# Mutating a minibinder against phosphopantetheine adenylyltransferase

The target, phosphopantetheine adenylyltransferase: MRTAIFAGSFDPIHNGHLDIIERASKMYDEFTVAVTVNFSKKSLLTPEERIALIGELTKDMPNVKVVRIDGLRADYVNEHEFTADVRSLRNTADFNYEMPIAQGSAYLYNKTETVFLFTDPKWSFLSSTMIKEVASLGGDISEWVPANVLDTVRQKYEK

The starting binder, a 65-residue miniprotein: MSEELKGVAKFIDAVLDISERKKLPVNINMEETGVVEDGKTTYNLDVTITLGDRIISTDVTYEAN

The two are predicted to dock like this:
């Protein structure tokens, strides 16, 4: 049985993330999307909101489950013995950031390999940070995020 | 035009629309660097937009053949 985890803050999830989920979930028997929680970091969406949005987006993908990780990612990965820790690469900045993390993870992970997937080029300019900045200023993000995410993000900035 | 660059163009258009609607000053800084390997050039493009007192950025990597 081959299983994978794809972890991130997903604050918010965007079409680049969804592209990875749709493509990678077909490569594994079980695919876990994990919302990581960092209480020292400002977030737009609560962990519960992020999980609910992702759950709705993956509802028709029977091998996908959505979980929350409050502690160390490595502990969770080792406990569940995933075949793969899937990470996305949009650009060279992502590669520069992710490569040393993946090399370090080889010493931490008991049975898990880090696997990189390239984001579809049409989404490679997206980041949750850029999306939040544009949305906070009243800009149009409708082409960059799924519809349920769009509605939720707009509500956060319409206070 | 590459798909990456099309995405950057959409990002710039979105910010310029905000600038017009809110009457905010805009400054766009673009920095491109190229790396040649095996006769192909890979470009990194960093786009930083200052809109009023806010800074919004994105970056892409694309290949020219």
């Amino acid at each position: 049985m081959r299983t994978a985890i794809f972890a991130g803050s997903f604050d918010p999830i965007h079409n680049g993330h969804l592209d990875i989920i749709e493509r990678a979930s077909k490569m594994y028997d079980e695919f876990t999307v994990a919302v990581t929680v960092n209480f020292s970091k400002k977030s737009l969406l609560t962990p519960e909101e992020r999980i609910a949005l992702i759950g709705e987006l993956t509802k028709d993908m029977p091998n996908v489950k959505v979980v929350r990780i409050d502690g160390l990612r490595a502990d969770y990965v080792n406990e569940h013995e995933f075949t793969a820790d899937v990470r996305s690469l949009r650009n060279t900045a992502d590669f520069n950031y992710e490569m040393p993390i993946a090399q370090g993870s080889a010493y931490l992970y008991n049975k898990t390999e880090t696997v990189f997937l390239f984001t579809d080029p049409k989404w490679s300019f997206l980041s949750s940070t850029m999306i939040k900045e544009v949305a906070s200023l009243g800009g149009d993000i409708s082409e960059w995020v799924p519809a349920n995410v769009l509605d939720t993000v707009r509500q956060k900035y319409e206070k | 035009m590459s798909e990456e660059l099309k995405g950057v163009a959409k990002f710039i258009d979105a910010v310029l629309d905000i600038s017009e609607r809110k009457k905010l000053p805009v400054n766009i800084n673009m920095e491109e660097t190229g790396v040649v390997e095996d006769g192909k050039t890979t470009y990194n493009l960093d786009v930083t937009i200052t809109l009023g007192d806010r800074i919004i950025s994105t970056d892409v990597t694309y290949e020219a053949n």

The site spans helices and loops of the target, around Asn91 to Ala93 and Pro121 to Trp144. The binder meets it with helix 1 and strands 2 and 3. All structures and effects on binding are computed, drawn from a model's assessment of the predicted interface rather than from measurement. Each round tests a mutation against the baseline, the best design so far.

## Round 1

Problem: What happens when Phe11→Tyr adds a hydroxyl to a ring in the binder's helix 1?

Solution: The mutant is predicted to bind worse. Phe11 rests against the target's Phe125, Met130 and Val134, whereas the tyrosine version cannot be placed reliably. This greasy patch probably offers the hydroxyl no hydrogen-bond partner.

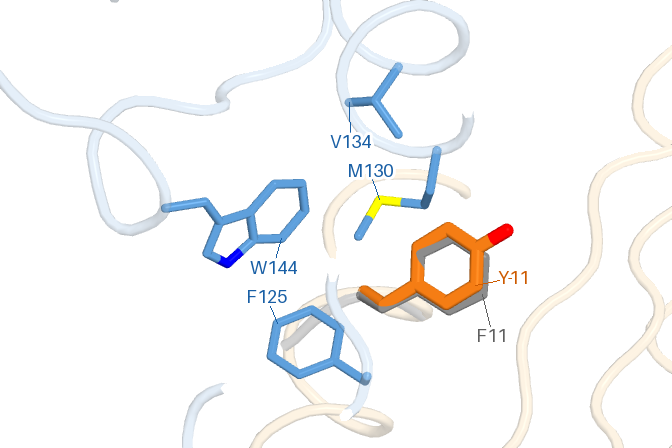
Phe11→Tyr, with the old side chain gray, the new one orange, and target Phe125, Met130, Val134 and Trp144 blue. The close-ups each come from a single predicted structure, whose polar contacts are dashed; the description keeps to bonds found in a majority of the models.

## Round 2

Problem: How does the binder fare with Arg54→Leu in strand 3?

Solution: It comes out far behind in the prediction. Arg54 forms a salt bridge with target Glu133, hydrogen-bonds to Ser136 and touches Leu137. Leucine can supply neither polar interaction, which may be why the modelled complex becomes uncertain.

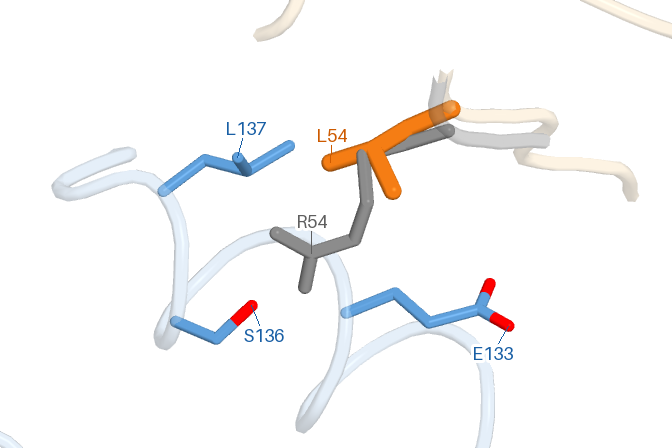
Arg54→Leu beside target Glu133, Ser136 and Leu137.

## Round 3

Problem: Thr58→Ile keeps a branched side chain in the binder's strand 3. What follows?

Solution: The calculation strongly disfavors it. Thr58 hydrogen-bonds to the backbone of target Phe125, and with isoleucine no dependable arrangement emerges. Losing the hydroxyl is a likely cause, though added bulk could contribute.

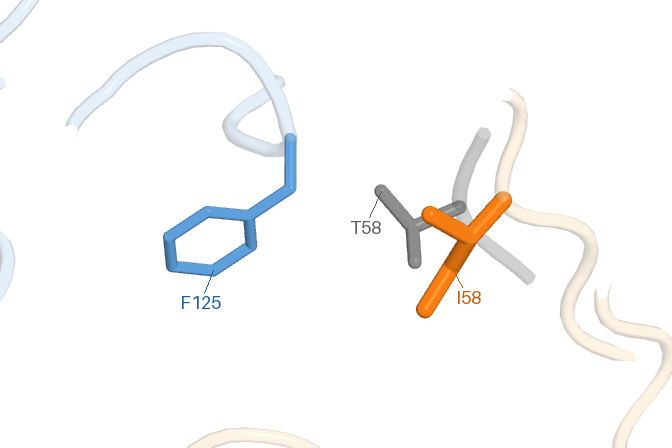
Thr58→Ile next to target Phe125.

## Round 4

Problem: What does reversing a charge with Arg21→Glu, in the binder's helix 1, do?

Solution: Predicted binding is worse. Arg21 hydrogen-bonds to the backbone of target Gly138, while glutamate makes no lasting contact. Arginine can donate a hydrogen bond to a backbone carbonyl and a carboxylate cannot, which plausibly explains the loss.

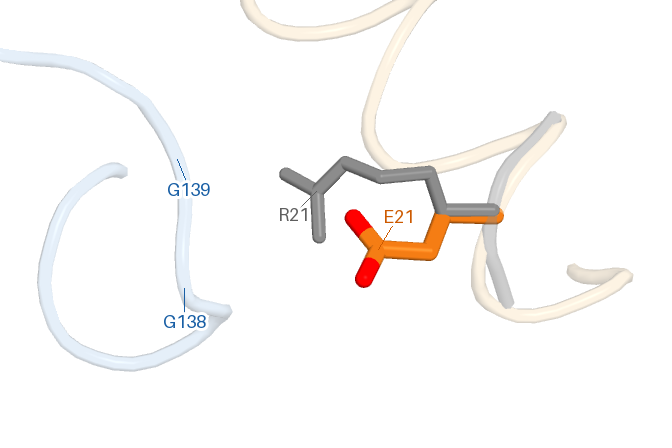
Arg21→Glu near target Gly138 and Gly139.

## Round 5

Problem: How does a nonpolar replacement at the same binder position, Arg21→Leu, compare with the baseline?

Solution: It comes out behind in the prediction. Leucine also loses the bond to target Gly138 and gains no steady contact. Together, these rounds suggest that the missing donor matters, beyond any effect of negative charge.

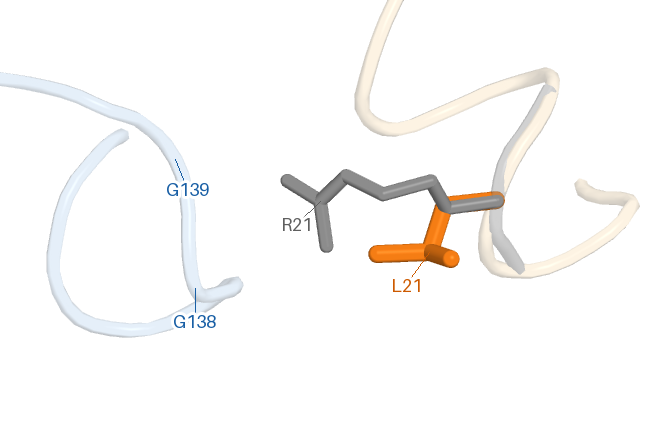
Arg21→Leu near target Gly138 and Gly139.

## Round 6

Problem: Glu4→Gln turns an acid into an amide early in the binder's helix 1. What is the effect?

Solution: The mutant is predicted to bind far better and becomes the baseline. Both side chains lie against target Pro121, so the contacts do not explain the gain. Perhaps a neutral group is easier to shield from water there.

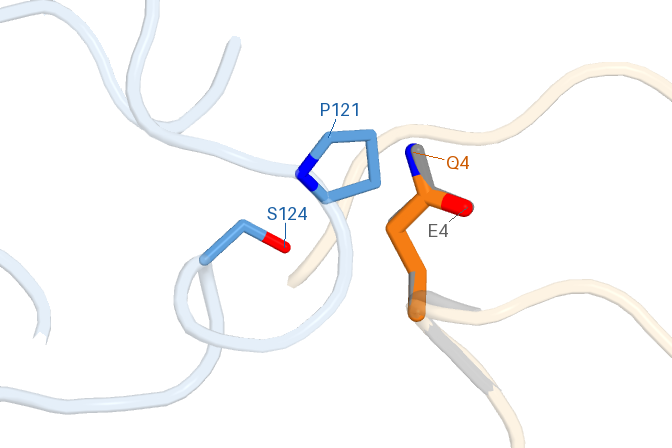
Glu4→Gln with target Pro121 and Ser124.

## Round 7

Problem: What comes of lengthening an acid in the binder's strand 3 with Asp59→Glu?

Solution: The prediction is about level, so Asp59 stays. Aspartate hydrogen-bonds to target Asn91 through both backbone and side chain. Glutamate retains only the backbone bond, suggesting that the side-chain bond adds little.

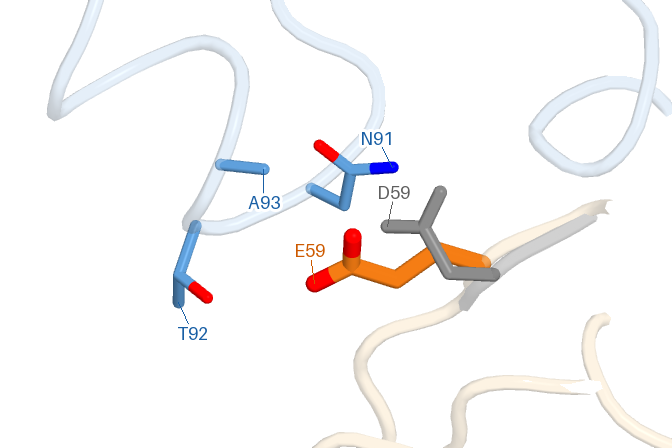
Asp59→Glu alongside target Asn91, Thr92 and Ala93.

## Round 8

Problem: Asn44→Asp turns an amide into an acid in the binder's strand 2. How does it fare?

Solution: The calculation favors it, and Asp44 joins Gln4 in the baseline. Asparagine hydrogen-bonds to target Thr92; aspartate does so too and also nestles against it. The carboxylate may be a better acceptor for the threonine hydroxyl.

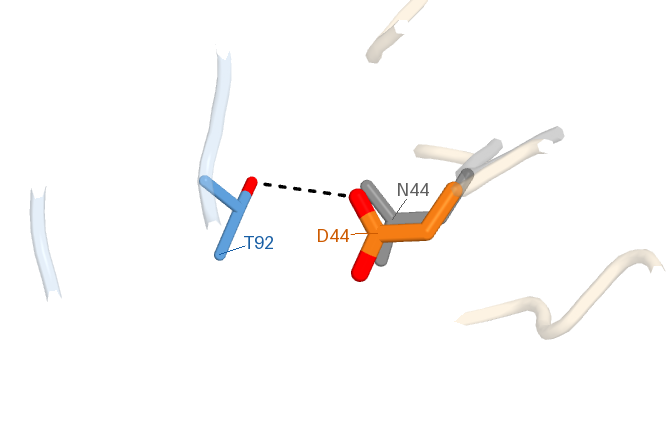
Asn44→Asp beside target Thr92.

## Round 9

Problem: Ile56→Leu moves a side-chain branch in the binder's strand 3. What results?

Solution: Predicted binding is about the same, and Ile56 is kept. In this baseline, isoleucine touches target Glu133 and Val134, while leucine reaches Leu137 as well. Either aliphatic shape seems to fit, and an extra contact need not bring a gain.

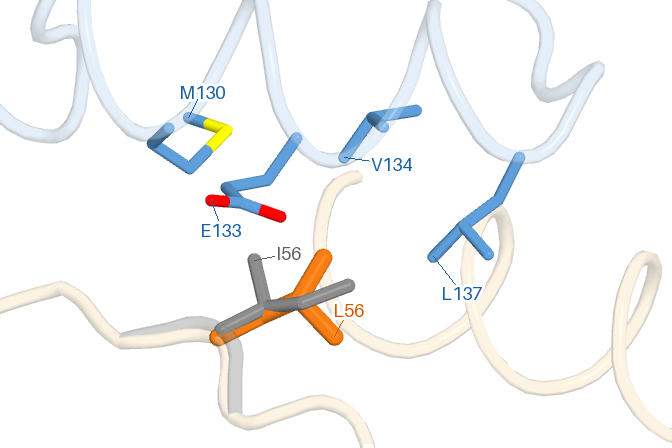
Ile56→Leu among target Met130, Glu133, Val134 and Leu137.

## Round 10

Problem: What happens when Asp59→Gln removes a charge from the binder's strand 3?

Solution: The calculation finds little difference, leaving the baseline unchanged. Glutamine loses the side-chain hydrogen bond to target Asn91 but preserves the backbone one. Negative charge appears dispensable here.

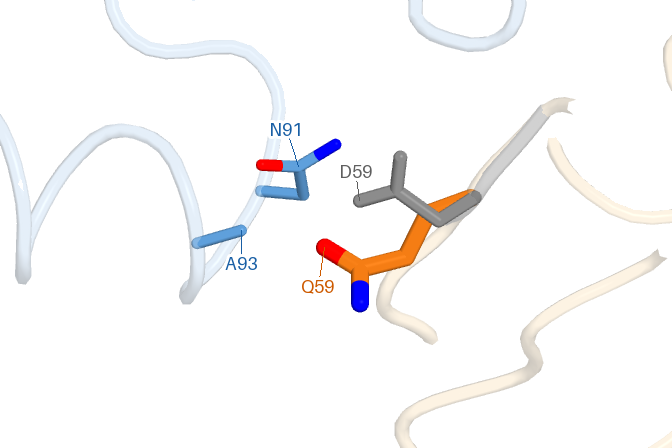
Asp59→Gln with target Asn91 and Ala93.

## Round 11

Problem: How does the binder respond to a ring in strand 3, introduced by Ile56→His?

Solution: It is predicted to bind far worse. Isoleucine's packing against target Glu133 and Val134 gives way to an uncertain placement of the binder. Since leucine is tolerated, histidine's polarity or flat shape is the likely difficulty.

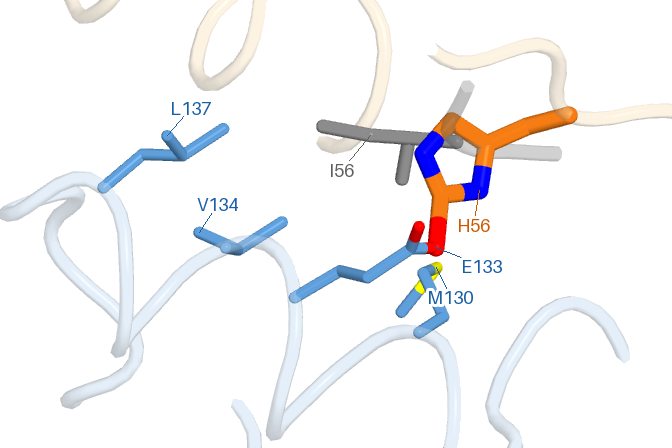
Ile56→His among target Met130, Glu133, Val134 and Leu137.

## Round 12

Problem: Asp44→Tyr puts an aromatic side chain on the binder's strand 2. Where does that leave the design?

Solution: It falls far behind in the prediction. Tyrosine still touches target Thr92 but lacks aspartate's hydrogen bond. Asparagine makes that bond too, so a short polar side chain seems to suit the spacing.

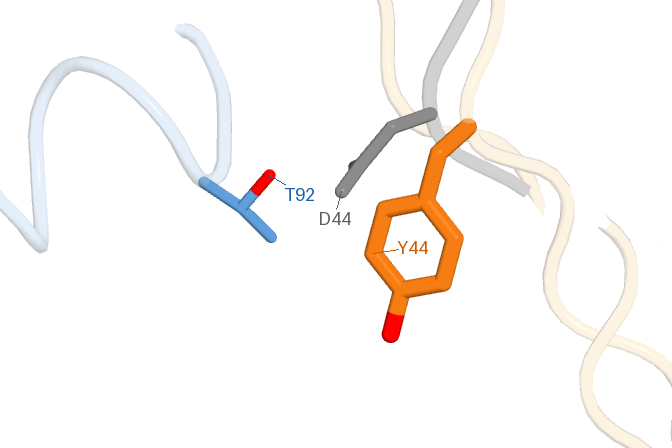
Asp44→Tyr beside target Thr92.

## Round 13

Problem: What is the effect of Val60→Gln in the binder's strand 3?

Solution: This mutation is heavily disfavored by the calculation. Valine sits against target Phe125, but with glutamine the model cannot position the binder confidently. A longer, polar side chain probably makes a poor partner for that hydrophobic ring.

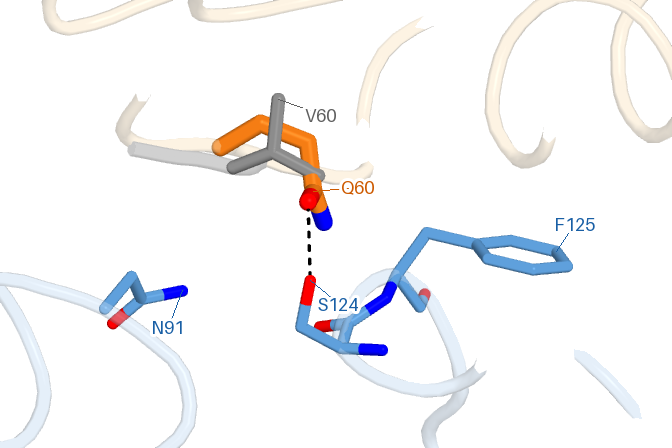
Val60→Gln near target Asn91, Ser124 and Phe125.

## Round 14

Problem: Glu63→Leu trades charge for hydrocarbon late in the binder's strand 3. What follows?

Solution: The two designs are predicted to bind about equally, and Glu63 remains. Neither side chain makes steady contact with the target, so leucine presumably has no target surface to cover.

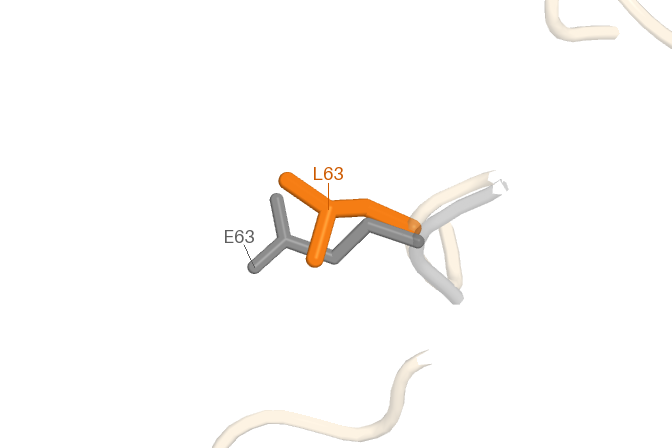
Glu63→Leu, with no target residue close enough to draw.

## Round 15

Problem: How does adding a positive charge to the binder's helix 1, through Ala9→Lys, turn out?

Solution: It comes out ahead in the prediction, and Lys9 enters the baseline. Neither alanine nor lysine consistently touches the target, so contacts leave this unexplained. Longer-range electrostatics or an effect on the helix itself could be responsible.

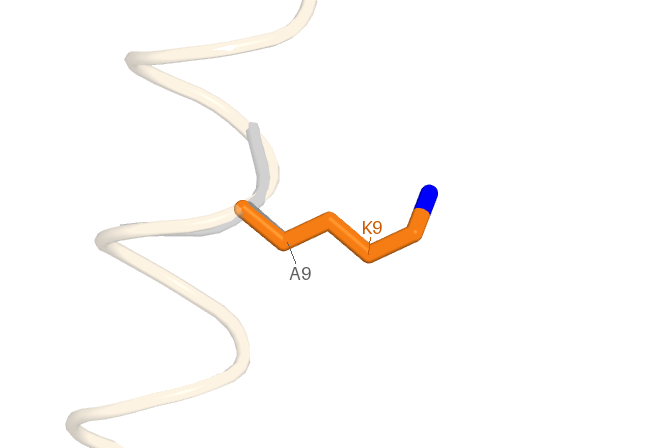
Ala9→Lys, with no target residue near enough to appear.

## Round 16

Problem: With Lys9 now in the binder, how does Asp59→Gln compare?

Solution: It is again roughly even in the calculation, so Asp59 stays. As before, the backbone hydrogen bond to target Asn91 survives and the side-chain bond goes, apparently at little cost.

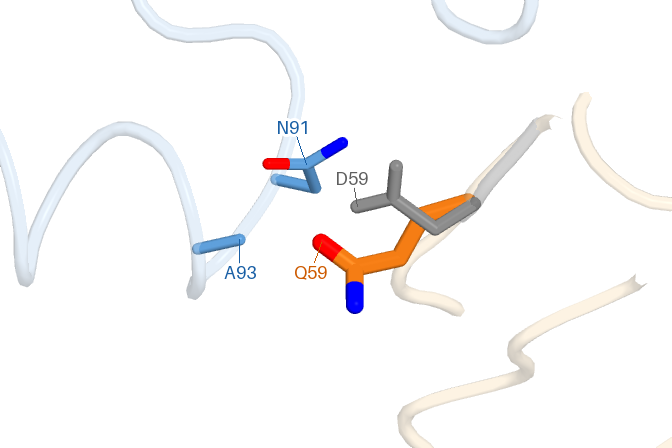
Asp59→Gln next to target Asn91 and Ala93.

## The resulting design

The best design carries Glu4→Gln, Ala9→Lys and Asn44→Asp: MSEQLKGVKKFIDAVLDISERKKLPVNINMEETGVVEDGKTTYDLDVTITLGDRIISTDVTYEAN

It is predicted to bind far better than the starting binder, and its interface is modelled with confidence.

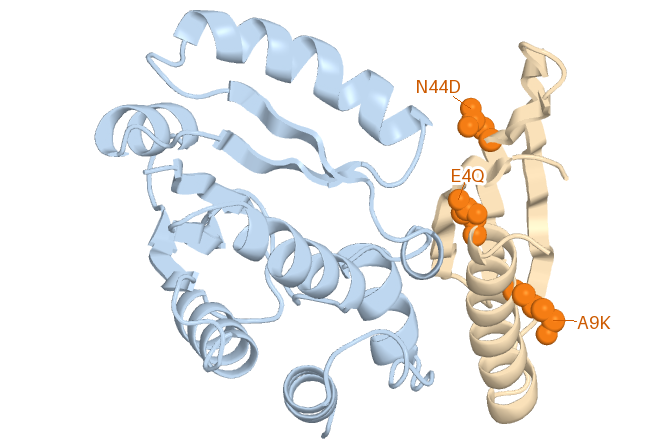
The whole final complex, with the target pale blue, the binder pale orange, and side chains that differ from the start as orange spheres.

## What this target wants from a binder

The predictions favor nonpolar side chains against the target's Phe125, Met130 and Val134. On the binder, that means phenylalanine at 11, valine at 60, and isoleucine or leucine at 56.

Around this patch, they favor specific polar partners: binder Arg54 for target Glu133 and Ser136, binder Arg21 for the backbone of target Gly138, and binder Thr58 for the backbone of target Phe125. Binder position 44 suits a short hydrogen-bonding side chain facing target Thr92, with aspartate the best of those tried. Glutamine is strongly preferred to glutamate at binder position 4, and lysine is preferred to alanine at 9, though contacts explain neither preference.

Binder position 59 tolerates glutamate or glutamine, both of which keep its backbone bond to target Asn91, and position 63 accepts leucine. The changes to avoid, according to the predictions, are adding polar groups at binder positions 11, 56 and 60, placing a bulky ring at 44, and removing the hydrogen-bond donors at 21, 54 and 58.